# Reading a nanobody interface on a PqqD family chaperone

A tyrosine on a helix, with acidic residues for neighbours, is the landmark of this site on a PqqD family peptide modification chaperone from Pontixanthobacter. The site also takes in a pair of phenylalanines and a stretch of strand. All structures here are models, and every effect on binding is a prediction from them, not a measurement.

Target sequence: MSAIRKASGEFIETDVDDETIIVSLASGELFSVKETGLAIWKLIDGSRDRGQLITALSAAYSVDETEIAYDIDAFLTDAARAGLLA

Starting nanobody: DVQLVESGGGVVQPGGSLRLSCVASGYSVSEWTSGWYRQAPGKEREKVAHIPPDGTTFYADSAKGRFTISRDESKNTVYLQMNSLRPEDTAAYYCRAQKSPLLPPYWGQGTLVTVSS

Numbering runs sequentially along each chain, not by an antibody scheme. Mutations are always in the nanobody, and the parent is the best design so far.

Initially, the nanobody's CDR2 lies against target Tyr70, while CDR3 covers target Phe31, Ser32, Phe75 and Asp78. Framework Lys47 forms a salt bridge with target Glu67, as CDR3's Arg96 does with target Glu35.

## 1. Positions 58 and 103

Tryptophan in place of Phe58, with phenylalanine in place of Leu103, is predicted to be deleterious. In CDR3, Phe103 keeps target Phe31 and reaches Asp78. In CDR2, however, Trp58 retains target Glu67 but not Tyr70, and Asp54 also lets go of that tyrosine, which may outweigh the added contacts.

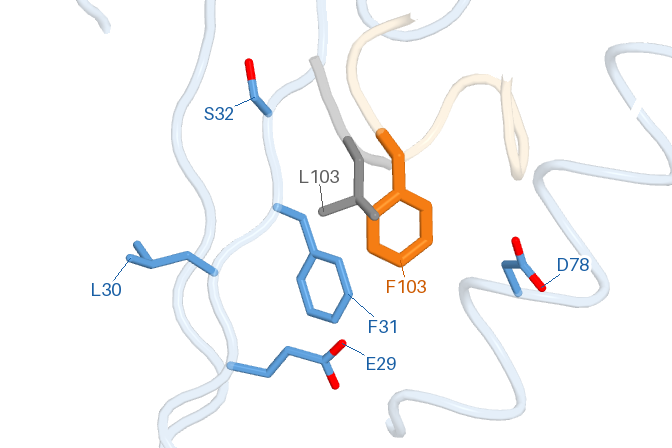
Phenylalanine (orange) in place of Leu103 (gray), with target residues including Phe31 and Asp78 in blue. These views use one predicted model apiece and draw its polar contacts as dashes; some don't hold up in repeat predictions, and the text doesn't count them.

## 2. Positions 28 and 34

Threonine in place of both Ser28 and Ser34 is predicted to be neutral. Neither CDR1 position has a steady hold on the target before or after, and the parent stays.

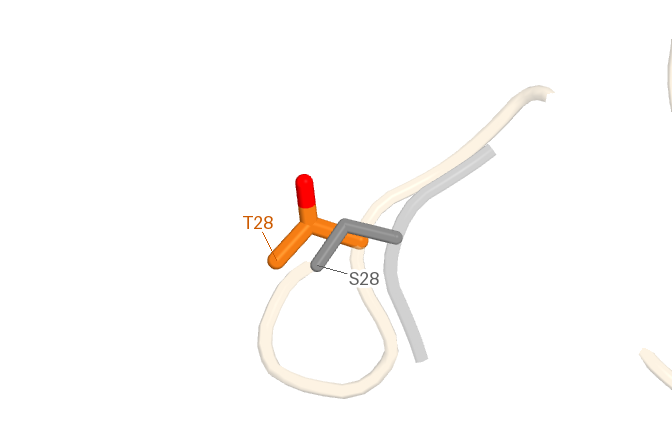
Threonine in place of Ser28, with no target residue near enough to draw.

## 3. Positions 50 and 99

Glutamate in place of both His50 and Lys99 gives a predicted gain, and this mutant becomes the parent. The contacts don't explain it. His50 in CDR2 only grazes target Glu67 and Asp71, and Glu50 puts a like charge beside them, which should be unfavorable. Position 99 in CDR3 has no steady contact either way.

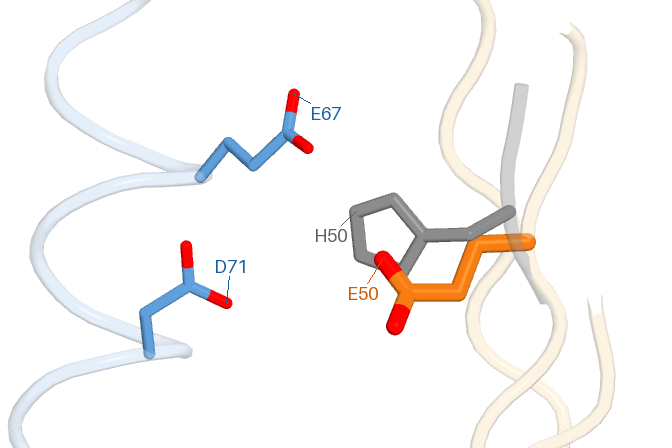
Glutamate in place of His50, beside target Glu67 and Asp71.

## 4. Positions 99, 102 and 103

Aspartate in place of Glu99, histidine in place of Leu102 and valine in place of Leu103 together score far below the parent. There, Leu102 nestles against target Phe31, Phe75, Asp78 and Ala79, while Leu103 just brushes the strand. The mutant has no reliable pose, so lost hydrophobic packing is only a guess.

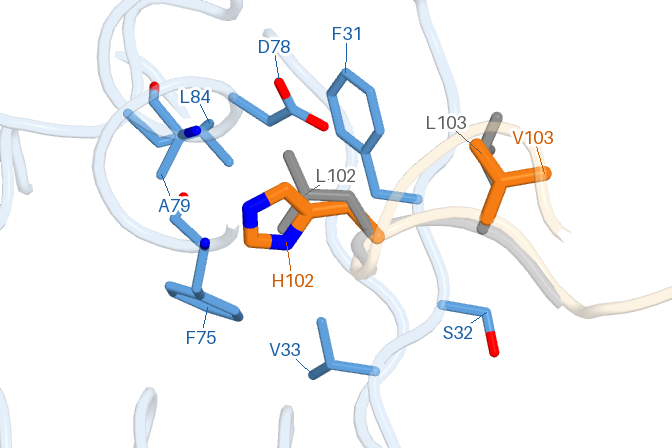
Histidine in place of Leu102 and valine in place of Leu103, overlaid on the parent's pose near target Phe31 and Phe75.

## 5. Positions 100 and 102

Tryptophan in place of Ser100, plus lysine in place of Leu102, is predicted to destabilize the complex severely. The model cannot place this mutant with confidence. Plausibly, it costs both Ser100's hydrogen bond to target Asp78 and the burial of a charge against the phenylalanines.

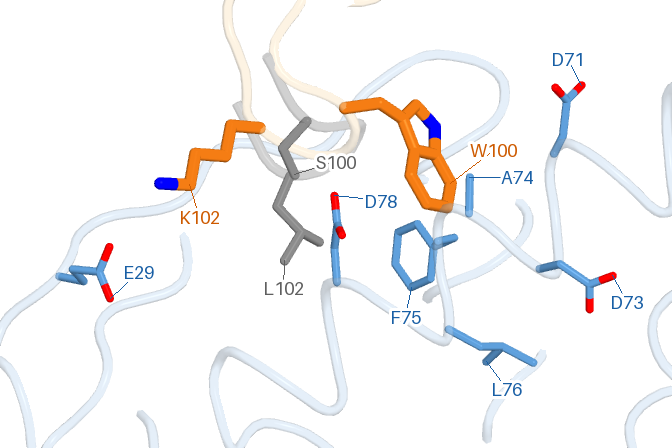
Tryptophan in place of Ser100 and lysine in place of Leu102, overlaid on the parent's pose near target Phe75 and Asp78.

## 6. Position 50

Arginine in place of Glu50 is expected to enhance affinity. Where glutamate faces its own charge, arginine's long, positive side chain forms salt bridges with target Glu67 and Asp71. With nothing else mutated, charge complementarity is the natural explanation. Arg50 is carried forward.

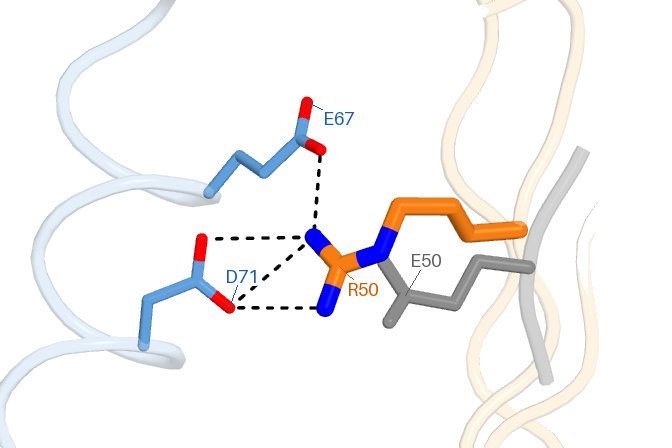
Arginine in place of Glu50, with target Glu67 and Asp71.

## 7. Positions 52 and 102

With threonine in place of Pro52 and histidine in place of Leu102, the predicted loss is large. His102 keeps leucine's partners and adds a hydrogen bond to target Asp78. Thr52, like proline, rests on target Tyr70, but Asp54 comes away from it. A loosened CDR2 or a polar ring among hydrophobic residues could be responsible.

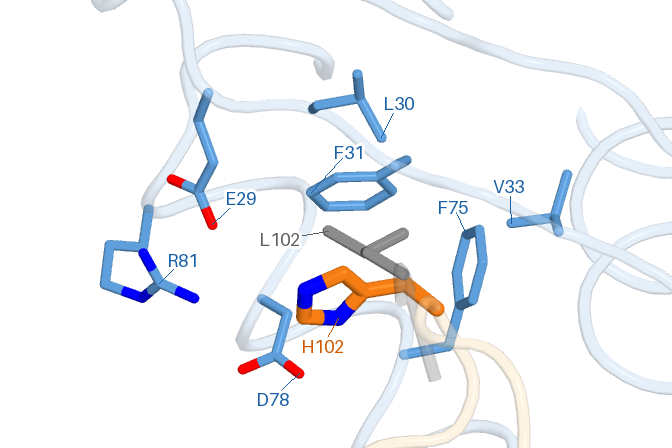
Histidine in place of Leu102, near target Phe31, Phe75 and Asp78.

## 8. Positions 54, 58 and 102

Serine in place of Asp54, histidine in place of Phe58 and tyrosine in place of Leu102 are predicted to be strongly deleterious. The mutations alter both the cluster around target Tyr70 and the CDR3 contact with target Phe31 and Phe75. No trustworthy pose emerges to separate their effects.

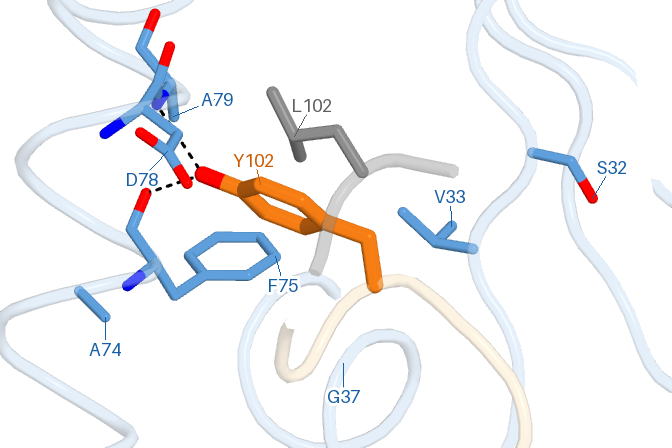
Tyrosine in place of Leu102, with target Val33, Phe75 and Asp78.

## 9. Positions 52 and 54

Tyrosine in place of Pro52, with tryptophan in place of Asp54, scores well below the parent. Tyr52 still lies on target Tyr70 and adds a hydrogen bond to Asp71. But Trp54 abandons aspartate's hold on Tyr70, and Arg50 loses its salt bridge to target Glu67. The larger rings may simply crowd CDR2 out of position.

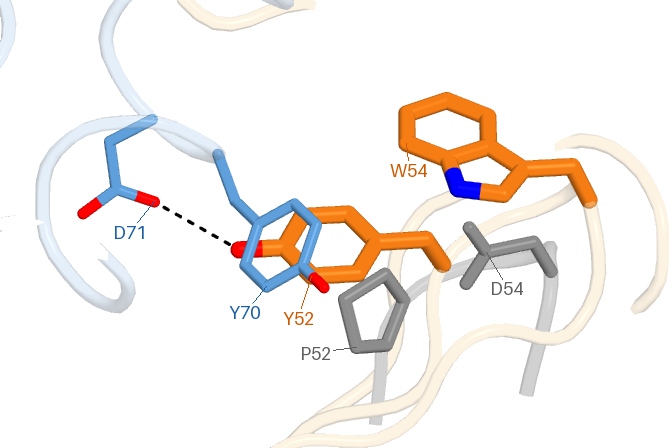
Tyrosine in place of Pro52 and tryptophan in place of Asp54, near target Tyr70 and Asp71.

## 10. Position 58

Histidine in place of Phe58, alone, is expected to reduce affinity sharply. Phenylalanine spans target Glu67 and Tyr70, whereas histidine keeps only Glu67, and Asp54's hydrogen bond to Tyr70 disappears too. This suggests that the phenyl ring supports its neighbour's contact as well as making its own.

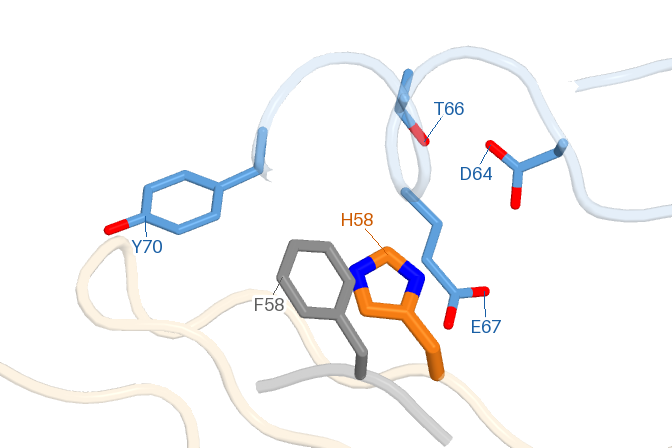
Histidine in place of Phe58, with target Glu67 and Tyr70.

## 11. Positions 56 and 102

A large predicted loss follows lysine in place of Thr56 and glycine in place of Leu102. Thr56 in CDR2 hardly reaches target Tyr70, so the likelier cause is glycine, which has no side chain to lay against target Phe31 and Phe75. The pose is too uncertain to confirm this.

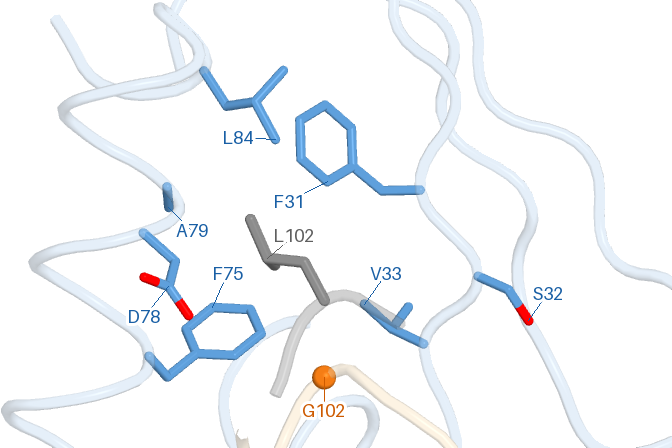
Glycine in place of Leu102, near target Phe31, Val33 and Phe75.

## 12. Positions 28, 31 and 102

Threonine in place of Ser28, aspartate in place of Glu31 and isoleucine in place of Leu102 are predicted to be beneficial, and all pass into the new parent. Ile102 keeps target Phe31, Phe75 and Asp78, preserves the backbone hydrogen bond to Ser32, and adds Val33. Neighbouring Pro101 picks up target Ala74. The CDR1 mutations make no steady contact, so a better fit of the β-branched side chain is the likely reason, though it is not tested alone.

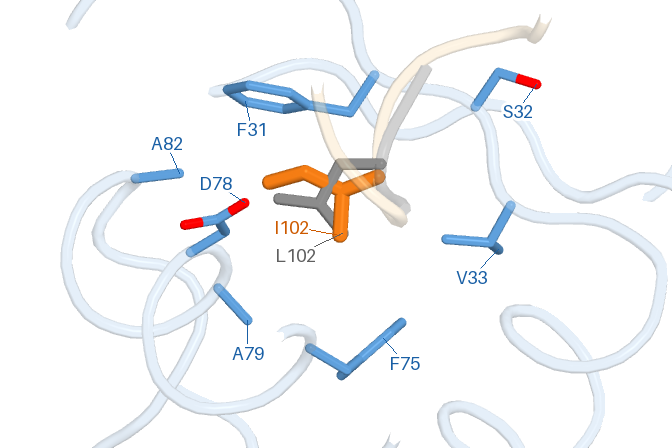
Isoleucine in place of Leu102, among target Phe31, Val33, Phe75 and Asp78.

## 13. Positions 56, 102 and 103

Valine in place of Thr56, alanine in place of Ile102 and glutamine in place of Leu103 score far below the parent. Ala102 is apparently too short, losing target Val33 and Asp78. Gln103 trades leucine's contact with target Phe31 and backbone bond to Ser32 for a hydrogen bond to the Leu30 backbone. Val56 loses threonine's faint touch on target Tyr70.

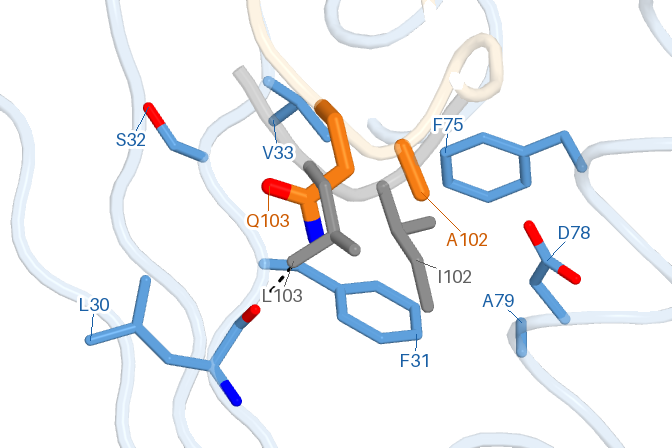
Alanine in place of Ile102 and glutamine in place of Leu103, with target Leu30, Phe31 and Val33.

## 14. Positions 50 and 103

Phenylalanine in place of Arg50, with tyrosine in place of Leu103, is predicted to destabilize the complex greatly. Phe50 touches target Glu67 but cannot replace the salt bridges. Tyr103 stays on target Phe31 and hydrogen bonds to Glu29, yet gives up the backbone bond to Ser32. Either loss could matter.

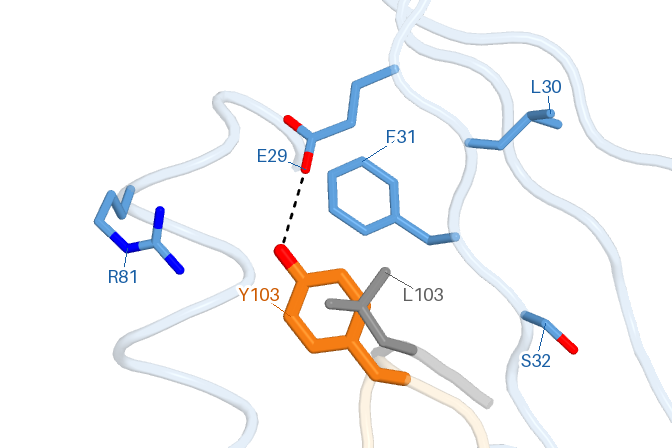
Tyrosine in place of Leu103, near target Glu29, Phe31 and Ser32.

## 15. Positions 54 and 58

Asparagine in place of Asp54 and leucine in place of Phe58 bring a steep predicted loss. Asn54 merely skims target Tyr70, without aspartate's hydrogen bond, and Leu58 keeps Tyr70 but leaves Glu67. Even conservative changes seem to upset this cluster.

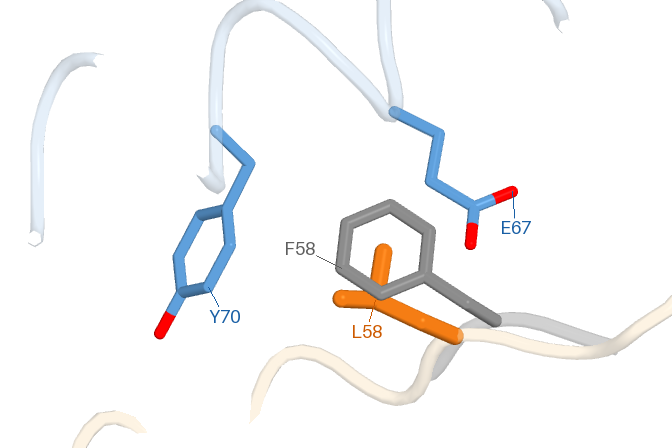
Leucine in place of Phe58, with target Glu67 and Tyr70.

## 16. Positions 102 and 104

Tyrosine in place of Ile102, with asparagine in place of Pro104, is expected to reduce affinity substantially. Tyr102 loses target Phe31 and the backbone bond to Ser32, position 104 shifts from target Ser32 to Lys34, and Ser100 releases target Asp78. Despite a new backbone bond from Pro101 to target Gly37, CDR3 appears to slip out of register.

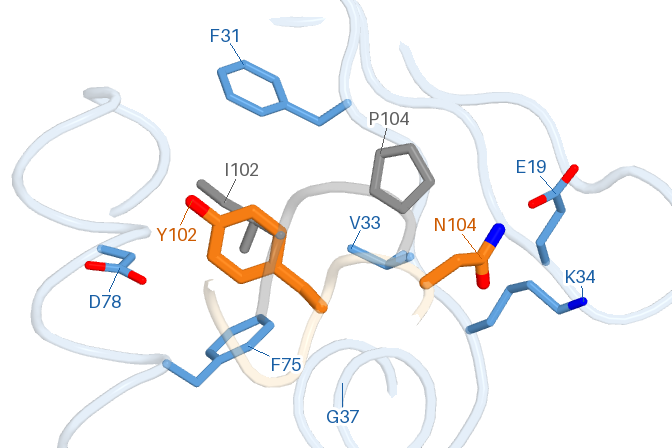
Tyrosine in place of Ile102 and asparagine in place of Pro104, near target Phe31, Lys34 and Phe75.

## 17. Positions 50, 58 and 102

Proline in place of Arg50, tyrosine in place of Phe58 and phenylalanine in place of Ile102 are predicted to be highly deleterious. No dependable pose is found. Proline cannot pair with target Glu67 and Asp71, and the bulkier side chains may fit poorly.

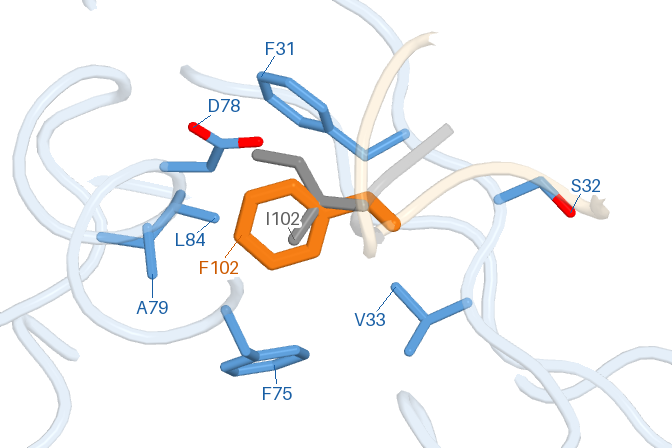
Phenylalanine in place of Ile102, near target Phe31, Val33 and Phe75.

## 18. Positions 58, 101 and 102

Asparagine in place of Phe58, phenylalanine in place of Pro101 and serine in place of Ile102 score far below the parent, with the binding mode unresolved. Two hydrophobic contacts turn polar, and the proline lying on target Ala74 and Phe75 gives way to a bulky ring. Any of these might contribute.

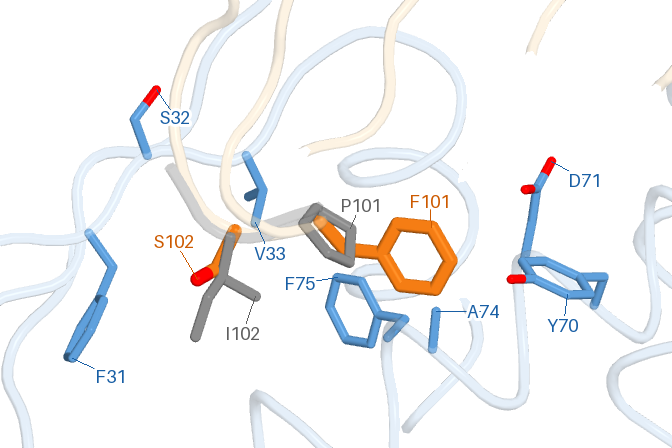
Phenylalanine in place of Pro101 and serine in place of Ile102, overlaid on the parent's pose near target Ala74 and Phe75.

## What this target wants

The best design is mutant 12, which scores far above the start and has a confidently modelled interface. It carries Thr28, Asp31, Arg50, Glu99 and Ile102.

Final nanobody: DVQLVESGGGVVQPGGSLRLSCVASGYTVSDWTSGWYRQAPGKEREKVARIPPDGTTFYADSAKGRFTISRDESKNTVYLQMNSLRPEDTAAYYCRAQESPILPPYWGQGTLVTVSS

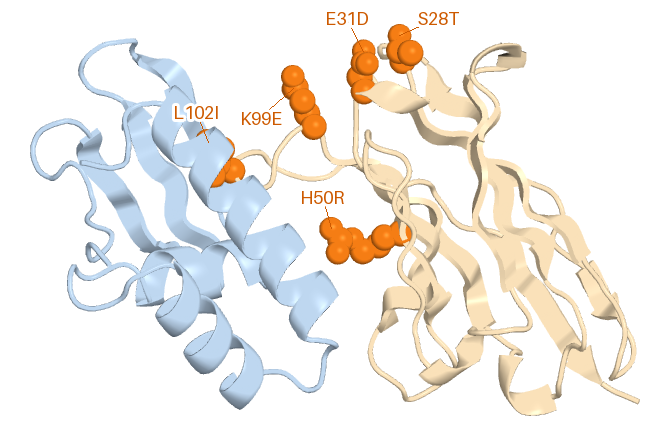
The final complex, with the target pale blue, the nanobody pale orange and side chains that differ from the start as orange spheres.

In CDR3, the predictions favor a medium-sized aliphatic side chain at 102, with isoleucine reaching target Phe31, Val33 and Phe75. Around it, they favor keeping Ser100 on target Asp78, both prolines, and Leu103, whose backbone joins that of 102 in bonding to target Ser32.

In CDR2, they favor arginine at 50 for target Glu67 and Asp71, and Pro52, Asp54 and Phe58 around target Tyr70. The salt bridges from Lys47 and Arg96 persist but are never tested.

The predictions argue against tiny, polar or aromatic residues at 102, although these appear only alongside other mutations, and against replacing Phe58. A new hydrogen bond is a poor trade when it costs the hold on target Tyr70 or the backbone pairing with Ser32.